User: Which surface of the target does this 63-residue minibinder cover? The target is an archaeal CheB-CheR fusion protein of the two-component chemotaxis family, possibly just one domain of it.

Target sequence: MPQTEARKTLKDAPVMWRRINSIGAILDCNSTYAANLGYSKSEILGKTIFEHVPKEEWQDMNNSLKTWFETGKVTDRKIIFKRQDGSTFPGLLHATSLYDENKNLLGSNTVIFDLTQMTDEKIKEYEQFFKDANNRLDEIKEKEYNELDEESKSEYDGLKDMFKMLSTIDLKKI

Starting binder: MKTADEAYEEVAKMSDEELEKLIEKLDKILNNPPDSDISADEYYFLSSLYHQAIKILEERKKQ

Computed backbone of the complex, before any changes:
């Protein structure tokens, strides 16, 4: 099954991206995610979302999971992350869901902004990225969408909504 | 030590009262983890049981 254009967009994104299963194990991430945390991708895959959060902040990540299970998304959620070198940073999480054909939750695509790196230059880069990503997904033809399996449709729909929202918010105010 | 799959199967068999007690116990641990040597993987496991128990109880209440 070919990857959705939405997922391909995240692999090269200037923002941190990860994909998790329905219980929080990390299945994939982009190079931005790995580099920001100070790990190789192979050191991240198969770990859980709690591995990269300080122990005193695990409650916040657990509450973010609760929101995700209850609503199918996480928006504008601040969580403290821990890098391999032990330093920490506040991250801003946005998460969507993907589902199988029976509507069982399979996992999430999560975008994370490192709030310590929100320079004017970086903000402009993010704004352009999400506008371009949203426009690219708007160009998908109905035939191409209808050929996707149900899991891929659910991922596409969730990411399209997230890219649209992120293309319209004022990143200078986060 | 129980495998994650065995624990999930046991949770699925619990009565509503057992689920409520499990949720209350896990809520206390997850919100105030002891200073002891609980690992990120152990916290993850407890978190997954907690959320599964809540899901099951909520689904039963809709019936």
């Amino acid at each position: 099954m070919p990857q959705t254009e939405a997922r391909k967009t995240l692999k090269d994104a200037p923002v941190m991206w990860r994909r998790i299963n329905s219980i929080g194990a990390i299945l994939d991430c982009n190079s931005t995610y790995a580099a920001n945390l100070g790990y190789s991708k192979s050191e991240i895959l198969g770990k859980t979302i709690f591995e990269h959060v300080p122990k005193e902040e695990w409650q916040d990540m657990n509450n973010s999971l609760k929101t995700w299970f209850e609503t199918g998304k996480v928006t504008d959620r601040k969580i403290i992350f821990k890098r391999q070198d032990g330093s920490t940073f506040p991250g801003l999480l946005h998460a969507t869901s993907l589902y199988d054909e029976n509507k069982n939750l399979l996992g999430s695509n999560t975008v994370i902004f490192d709030l310590t790196q929100m320079t004017d230059e970086k903000i402009k880069e993010y704004e352009q990225f999400f506008k371009d990503a949203n426009n690219r997904l708007d160009e998908i033809k109905e035939k191409e969408y209808n050929e996707l399996d149900e899991e891929s449709k659910s991922e596409y729909d969730g990411l399209k909504d997230m890219f649209k929202m992120l293309s319209t918010i004022d990143l200078k105010k986060i | 030590m129980k495998t994650a799959d065995e624990a999930y199967e046991e949770v699925a068999k619990m009565s509503d009262e057992e689920l409520e007690k499990l949720i209350e116990k896990l809520d206390k641990i997850l919100n105030n983890p002891p200073d002891s040597d609980i690992s990120a993987d152990e916290y993850y496991f407890l978190s997954s049981l907690y959320h599964q128990a809540i899901k099951i109880l909520e689904e039963r209440k809709k019936q």

Advisor: It covers a mostly helical surface, where the target's hydrophobic Phe50, Trp58, Leu65 and Phe69 lie among polar Glu51, Lys55, Gln59, Asn62 and Lys66. Ile23 and Thr48 contribute from loops, and Gly24 from a strand. Every structure and outcome here is computed, and none comes from a binding measurement. Each round mutates the parent, meaning the best binder so far, and is compared with it.

User: What does Tyr50→Phe do in the binder's third helix?

Advisor: Tyr50 only grazes target Asn62 and Lys66. The mutation is predicted to be deleterious, so the parent stays. The new ring grazes Asn62 alone, and binder Tyr43 loses its packing there, although binder Tyr8 gains contact with target Ile23. The hydroxyl may help position the helix indirectly.

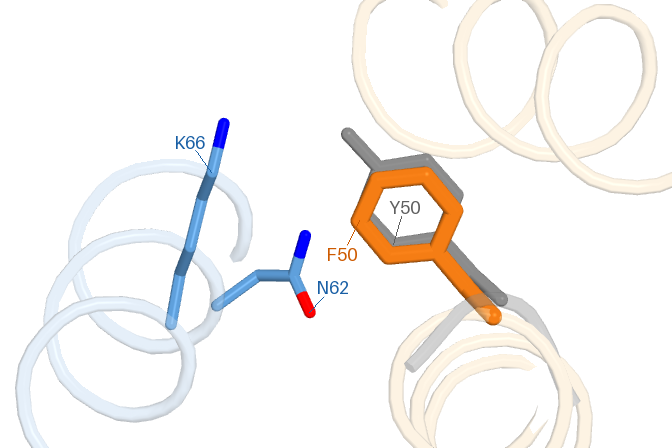
Binder Tyr50→Phe, with the old side chain gray, the new one orange, and target Asn62 and Lys66 blue. Each close-up shows one of several predicted models, with close polar atoms joined by dashes; some don't hold up in repeat predictions, and the text doesn't count them.

User: And Ser39→Leu, in the loop before that helix?

Advisor: Ser39 lightly brushes target Trp58. Leucine is predicted to be deleterious and is dropped. It makes no more of Trp58 than serine does, while binder Tyr43 loses its packing on target Asn62. The added bulk may disturb the loop without burying useful surface.

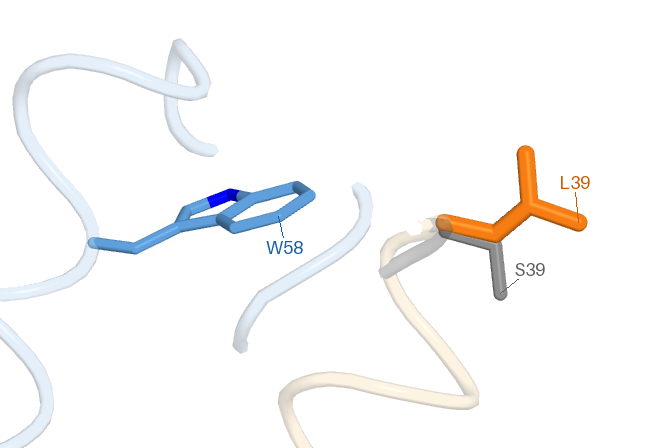
Binder Ser39→Leu beside target Trp58.

User: What about Asp35→Glu with Ala40→Ser?

Advisor: Loop residue Asp35 just reaches target Lys55, and Ala40, in helix 3, rests on target Phe50 and Trp58. The pair is predicted to be neutral, leaving the parent unchanged. Glu35 makes a backbone hydrogen bond with Lys55, while Ser40 keeps the packing and bonds to target Glu51. These bonds may only repay the cost of removing water from polar groups.

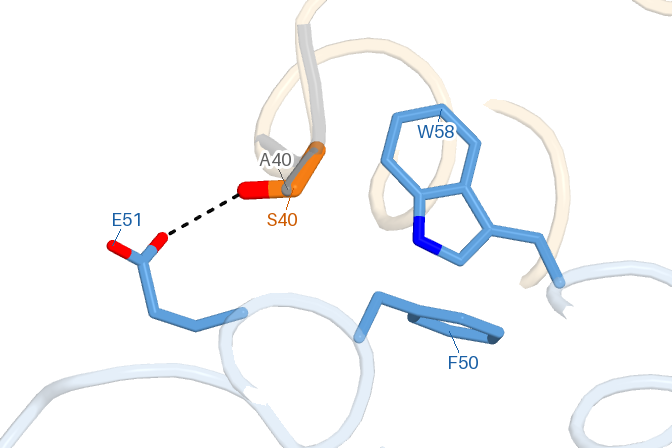
Binder Ala40→Ser with target Phe50, Glu51 and Trp58.

User: How does Ala4→Ile fare?

Advisor: Ala4, in helix 1, has no lasting contact with the target. This mutation is predicted to be beneficial and enters the parent. Ile4 packs against target Ile23, suggesting that the longer branched side chain covers hydrophobic surface beyond alanine's reach.

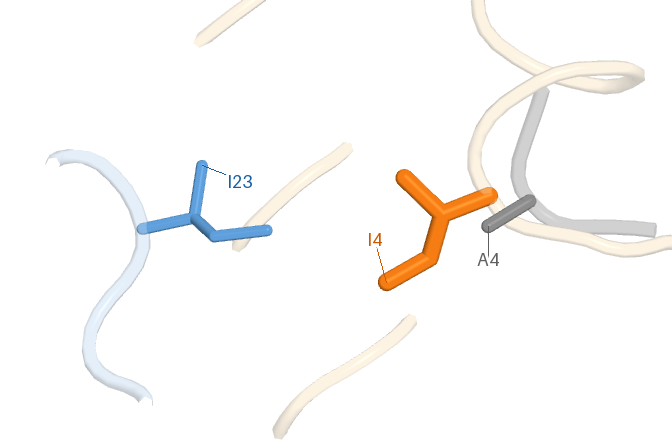
Binder Ala4→Ile beside target Ile23.

User: Suppose Leu30→Ile, Ala40→Ile, Ser47→Arg and Tyr50→Phe come together.

Advisor: Leu30, in helix 2, skims target Gln59 and Asn62. Ala40 sits on target Phe50 and Trp58, Ser47 meets that same Phe50 and hydrogen-bonds to Asn62, and binder Tyr50 grazes target Asn62 and Lys66. The set is predicted to be strongly deleterious and is discarded. The binder can no longer be placed reliably. Arginine might overcrowd serine's small space, but no single mutation can be blamed.

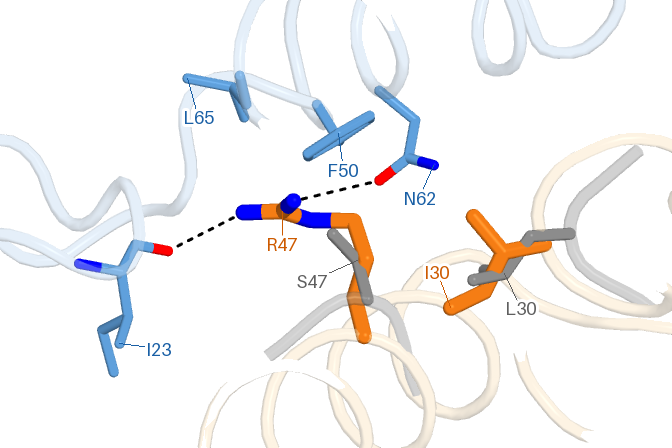
Binder Ser47→Arg and Leu30→Ile with target Ile23, Phe50, Asn62 and Leu65.

User: What happens with Tyr8→Val?

Advisor: Tyr8, in helix 1, makes marginal contact with target Ile23. Valine is predicted to be neutral, and tyrosine stays. Val8 has no stable target contact, so the lost touch probably contributes little.

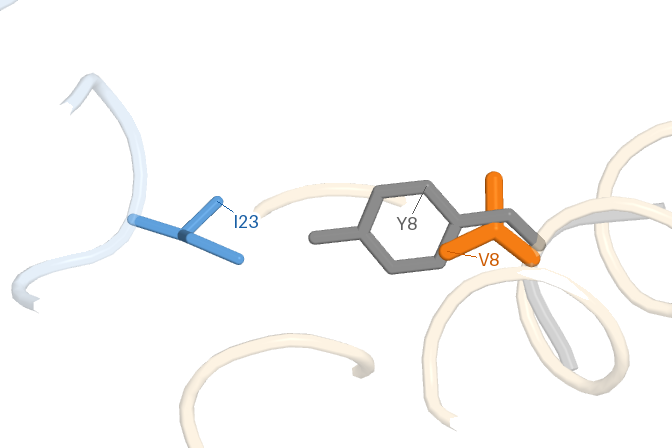
Binder Tyr8→Val with target Ile23.

User: And Ser39→Ile with Ala40→Ser?

Advisor: Ser39 brushes target Trp58, while Ala40 lies against that ring and target Phe50. Together the mutations are predicted to be strongly deleterious, and neither is kept. No dependable binding arrangement emerges. Since Ser40 appears in an earlier neutral pair, suspicion falls on Ile39, whose branching could strain the loop, though this round does not isolate it.

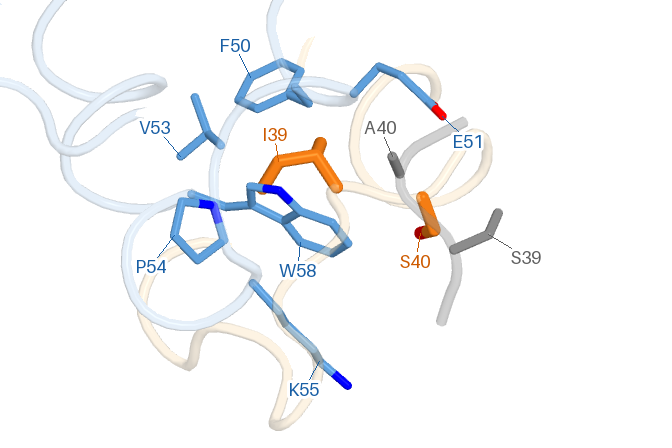
Binder Ser39→Ile and Ala40→Ser, laid onto the parent's pose, with target Phe50, Glu51, Lys55 and Trp58.

User: What comes of Ile38→Met with Tyr44→Asn?

Advisor: Ile38, in the loop, skims target Lys55 and Trp58. Tyr44, in helix 3, spreads across target Ile23, Gly24, Thr48 and Phe50. The pair is predicted to be beneficial, and both carry forward. Met38 still only skims its neighbours. Asn44 hydrogen-bonds to Thr48 and the Ile23 backbone while packing on Thr48 and Phe50. Binder Ala40 gains contact with target Glu51, and binder Asp41 no longer sits near that like charge. A compact amide may suit this polar edge, and reduced repulsion may help, but the credit belongs to the pair.

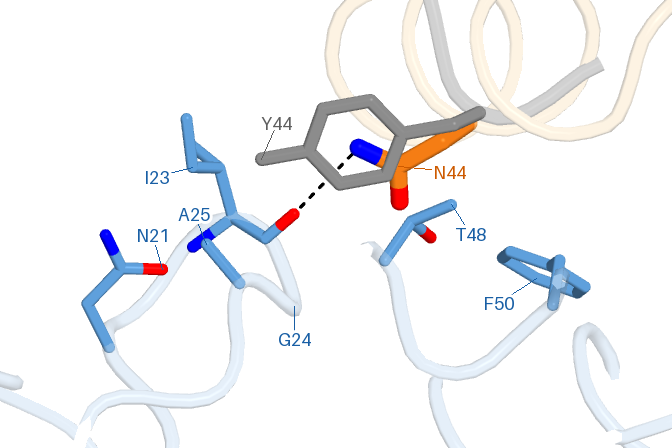
Binder Tyr44→Asn with target Ile23, Gly24, Thr48 and Phe50.

User: How about Ala40→Tyr?

Advisor: Ala40 now nestles against target Phe50, Glu51 and Trp58. Tyrosine is predicted to be deleterious, so alanine remains. The ring keeps those contacts and adds target Thr48, and binder Met38 settles on Trp58, but binder Tyr43 loses target Asn62. A large residue here may lever the helix out of position despite the added contacts.

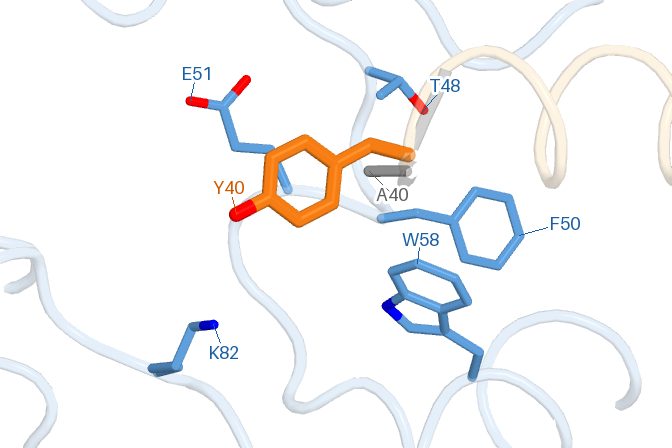
Binder Ala40→Tyr with target Thr48, Phe50, Glu51 and Trp58.

User: What do Pro34→Leu, Ser36→Arg, Met38→Lys and Ala40→Asp do?

Advisor: Loop residues Pro34, Ser36 and Met38 lightly touch target Lys55, with Met38 also grazing target Trp58. Ala40 packs on target Phe50, Glu51 and Trp58. This round is predicted to be strongly deleterious, and the parent stands. The model offers no trustworthy placement to explain why. Aspartate near Glu51, positive charges near Lys55 and the loss of proline's rigidity are all plausible causes.

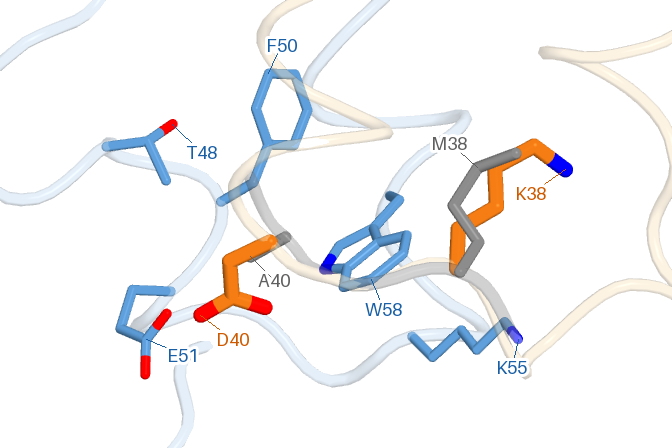
Binder Ala40→Asp and Met38→Lys, laid onto the parent's pose, with target Phe50, Glu51, Lys55 and Trp58.

User: And Met38→Phe alone?

Advisor: Met38 sits at the fringe of target Lys55 and Trp58. The swap is predicted to be neutral and is not adopted. Phenylalanine touches both just as faintly, so its ring apparently buries little extra surface.

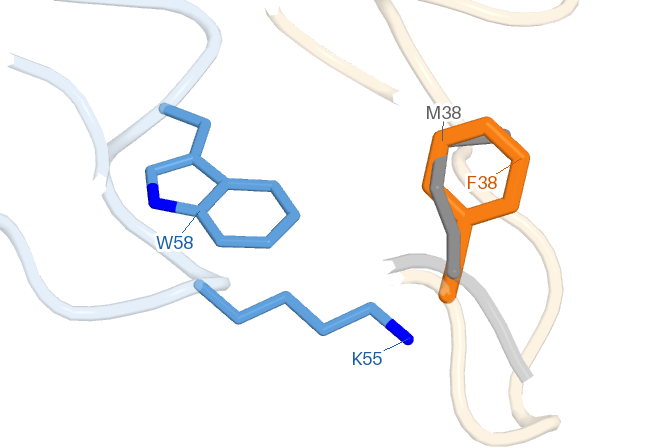
Binder Met38→Phe beside target Lys55 and Trp58.

User: What about Asp5→Glu, Tyr8→Phe, Asn32→Ser and His51→Phe?

Advisor: Asp5 in helix 1 and Asn32 in the loop lack steady target contacts, and Tyr8 brushes target Ile23. His51, in helix 3, hydrogen-bonds to target Asn62 and lies against target Leu65, Lys66 and Phe69. The combination is predicted to be beneficial and becomes the parent. Phe8 packs on Ile23, and Phe51 trades the Asn62 bond for packing while keeping its other neighbours. Glu5 and Ser32 stay off the target, and binder Ser47 loses its packing on target Phe50. The less polar rings plausibly suit these hydrophobic patches, though neither is tested alone.

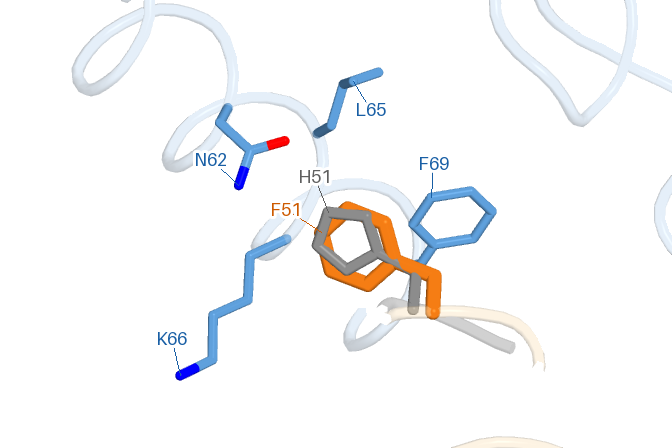
Binder His51→Phe with target Asn62, Leu65, Lys66 and Phe69.

User: How do Tyr43→Asn and Ser47→Thr fare in helix 3?

Advisor: Tyr43 spans target Phe50, Trp58 and Asn62, and Ser47 hydrogen-bonds to Asn62. The effect is predicted to be strongly deleterious, so both originals stay. Thr47 keeps the bond, but Asn43 reaches only the two aromatics. Binder Phe51 also loses Asn62, and binder Asn31 exchanges its packing and hydrogen bond with target Gln59 for a backbone bond. Removing the central ring probably loosens the interface, although threonine's extra methyl could contribute.

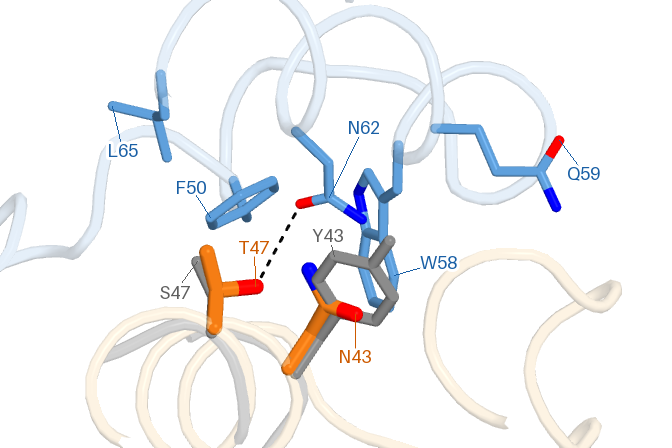
Binder Tyr43→Asn and Ser47→Thr with target Phe50, Trp58, Gln59 and Asn62.

User: What happens with Ile4→Arg, Leu30→Met, Ala40→Ile and Phe51→Trp?

Advisor: In this parent, Ile4 only grazes target Ile23, and Leu30 skims target Gln59 and Asn62. Ala40 meets target Phe50, Glu51 and Trp58, while Phe51 covers target Asn62, Leu65, Lys66 and Phe69. The set is predicted to be deleterious and is left behind.

Several contacts appear nonetheless. Met30 packs on Asn62, Trp51 bonds to it and reaches Ile23, binder Asp27 forms a salt bridge with Lys66, and binder Asn44 bonds to Glu51. Ile40 keeps alanine's partners. However, binder Arg4 and Phe8 do not pack on Ile23, and binder Asn31 holds Gln59 only through a backbone bond. Those losses may outweigh the gains.

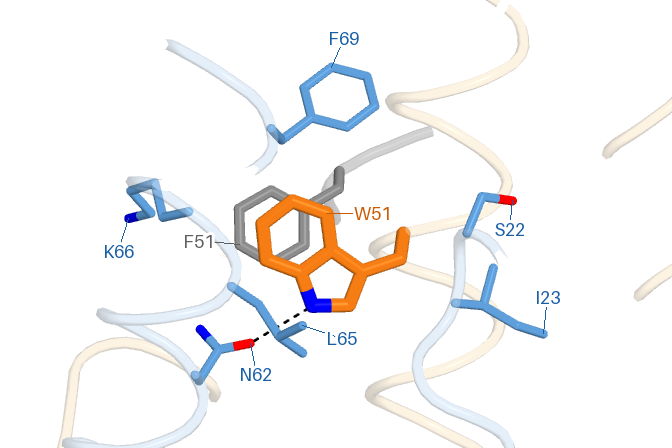
Binder Phe51→Trp with target Ile23, Asn62, Leu65, Lys66 and Phe69.

User: And Glu24→Lys, Ser36→Asp, Asn44→Thr and Leu49→Val?

Advisor: Glu24 in helix 2 and Leu49 in helix 3 have no persistent target contacts. Ser36 makes a backbone hydrogen bond with target Lys55. Asn44 bonds to the target's Thr48 and Ile23 backbone and packs on its Thr48 and Phe50. The result is predicted to be neutral, so the parent holds. Asp36 preserves the backbone bond, Lys24 and Val49 remain uninvolved, and Thr44 retains only the bond and packing with Thr48. That may be the contact that matters most at position 44.

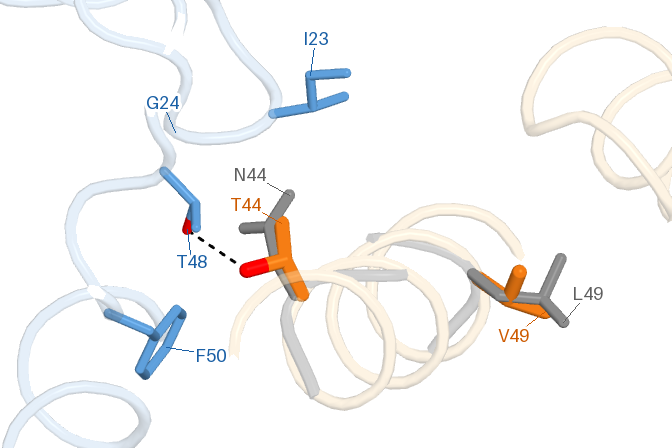
Binder Asn44→Thr and Leu49→Val with target Ile23, Gly24, Thr48 and Phe50.

User: What about Met38→Trp with Asn44→Asp?

Advisor: Met38 here packs on target Trp58 and makes a backbone hydrogen bond with target Lys55, while Asn44 engages target Ile23, Thr48 and Phe50. These mutations are predicted to be deleterious and are not retained. Trp38 keeps the bond but loses the packing, Asp44 loses only the Ile23 backbone bond, and binder Asp35 loses its backbone bond with Lys55. Because the neutral Thr44 variant also lacks the Ile23 bond, likelier causes are tryptophan's bulk in the loop or added negative charge in the region of target Glu51.

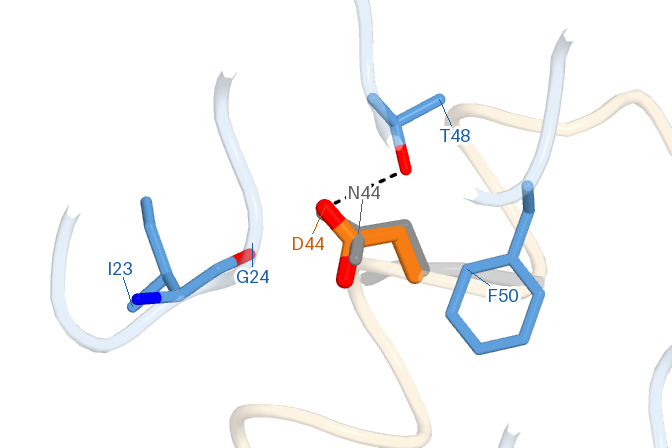
Binder Asn44→Asp with target Ile23, Gly24, Thr48 and Phe50.

User: Which design is best overall?

Advisor: It is the one carrying Ala4→Ile, Asp5→Glu, Tyr8→Phe, Asn32→Ser, Ile38→Met, Tyr44→Asn and His51→Phe. Together these are predicted to be strongly beneficial relative to the start, and the interface is modelled with confidence.

Final binder: MKTIEEAFEEVAKMSDEELEKLIEKLDKILNSPPDSDMSADEYNFLSSLYFQAIKILEERKKQ

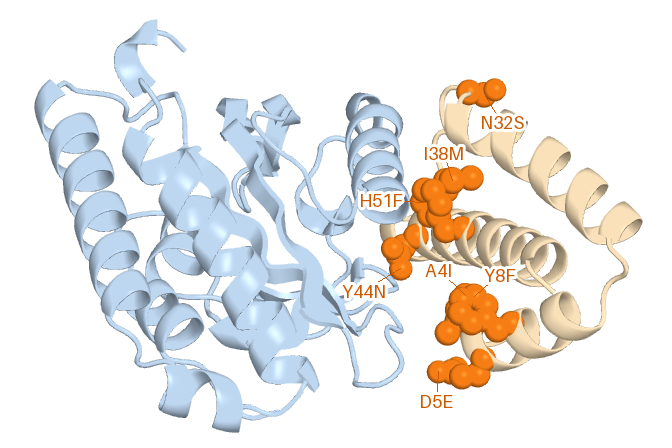
The whole final complex, with the target pale blue, the binder pale orange, and side chains that differ from the start as orange spheres.

User: What does this target want from a binder?

Advisor: The predictions favor an interface carried by helix 3, with small Ala40 and aromatic Tyr43 against target Phe50 and Trp58, small polar Ser47 bonding to target Asn62, and Phe51 over target Leu65 and Phe69. At binder position 44, they favor a compact, uncharged hydrogen-bonding partner for target Thr48. Around this core, hydrophobic residues at binder positions 4 and 8 face target Ile23, binder Asn31 holds target Gln59, and the loop makes backbone bonds with target Lys55 while its Pro34 and Met38 rest on target Trp58.

The predictions disfavor bulky replacements at binder positions 39 and 40, and removing the hydroxyl of binder Tyr50. Less certainly, because the mutations come in groups, they also argue against shrinking position 43, placing arginine at 47, or putting negative charge at 40 or 44.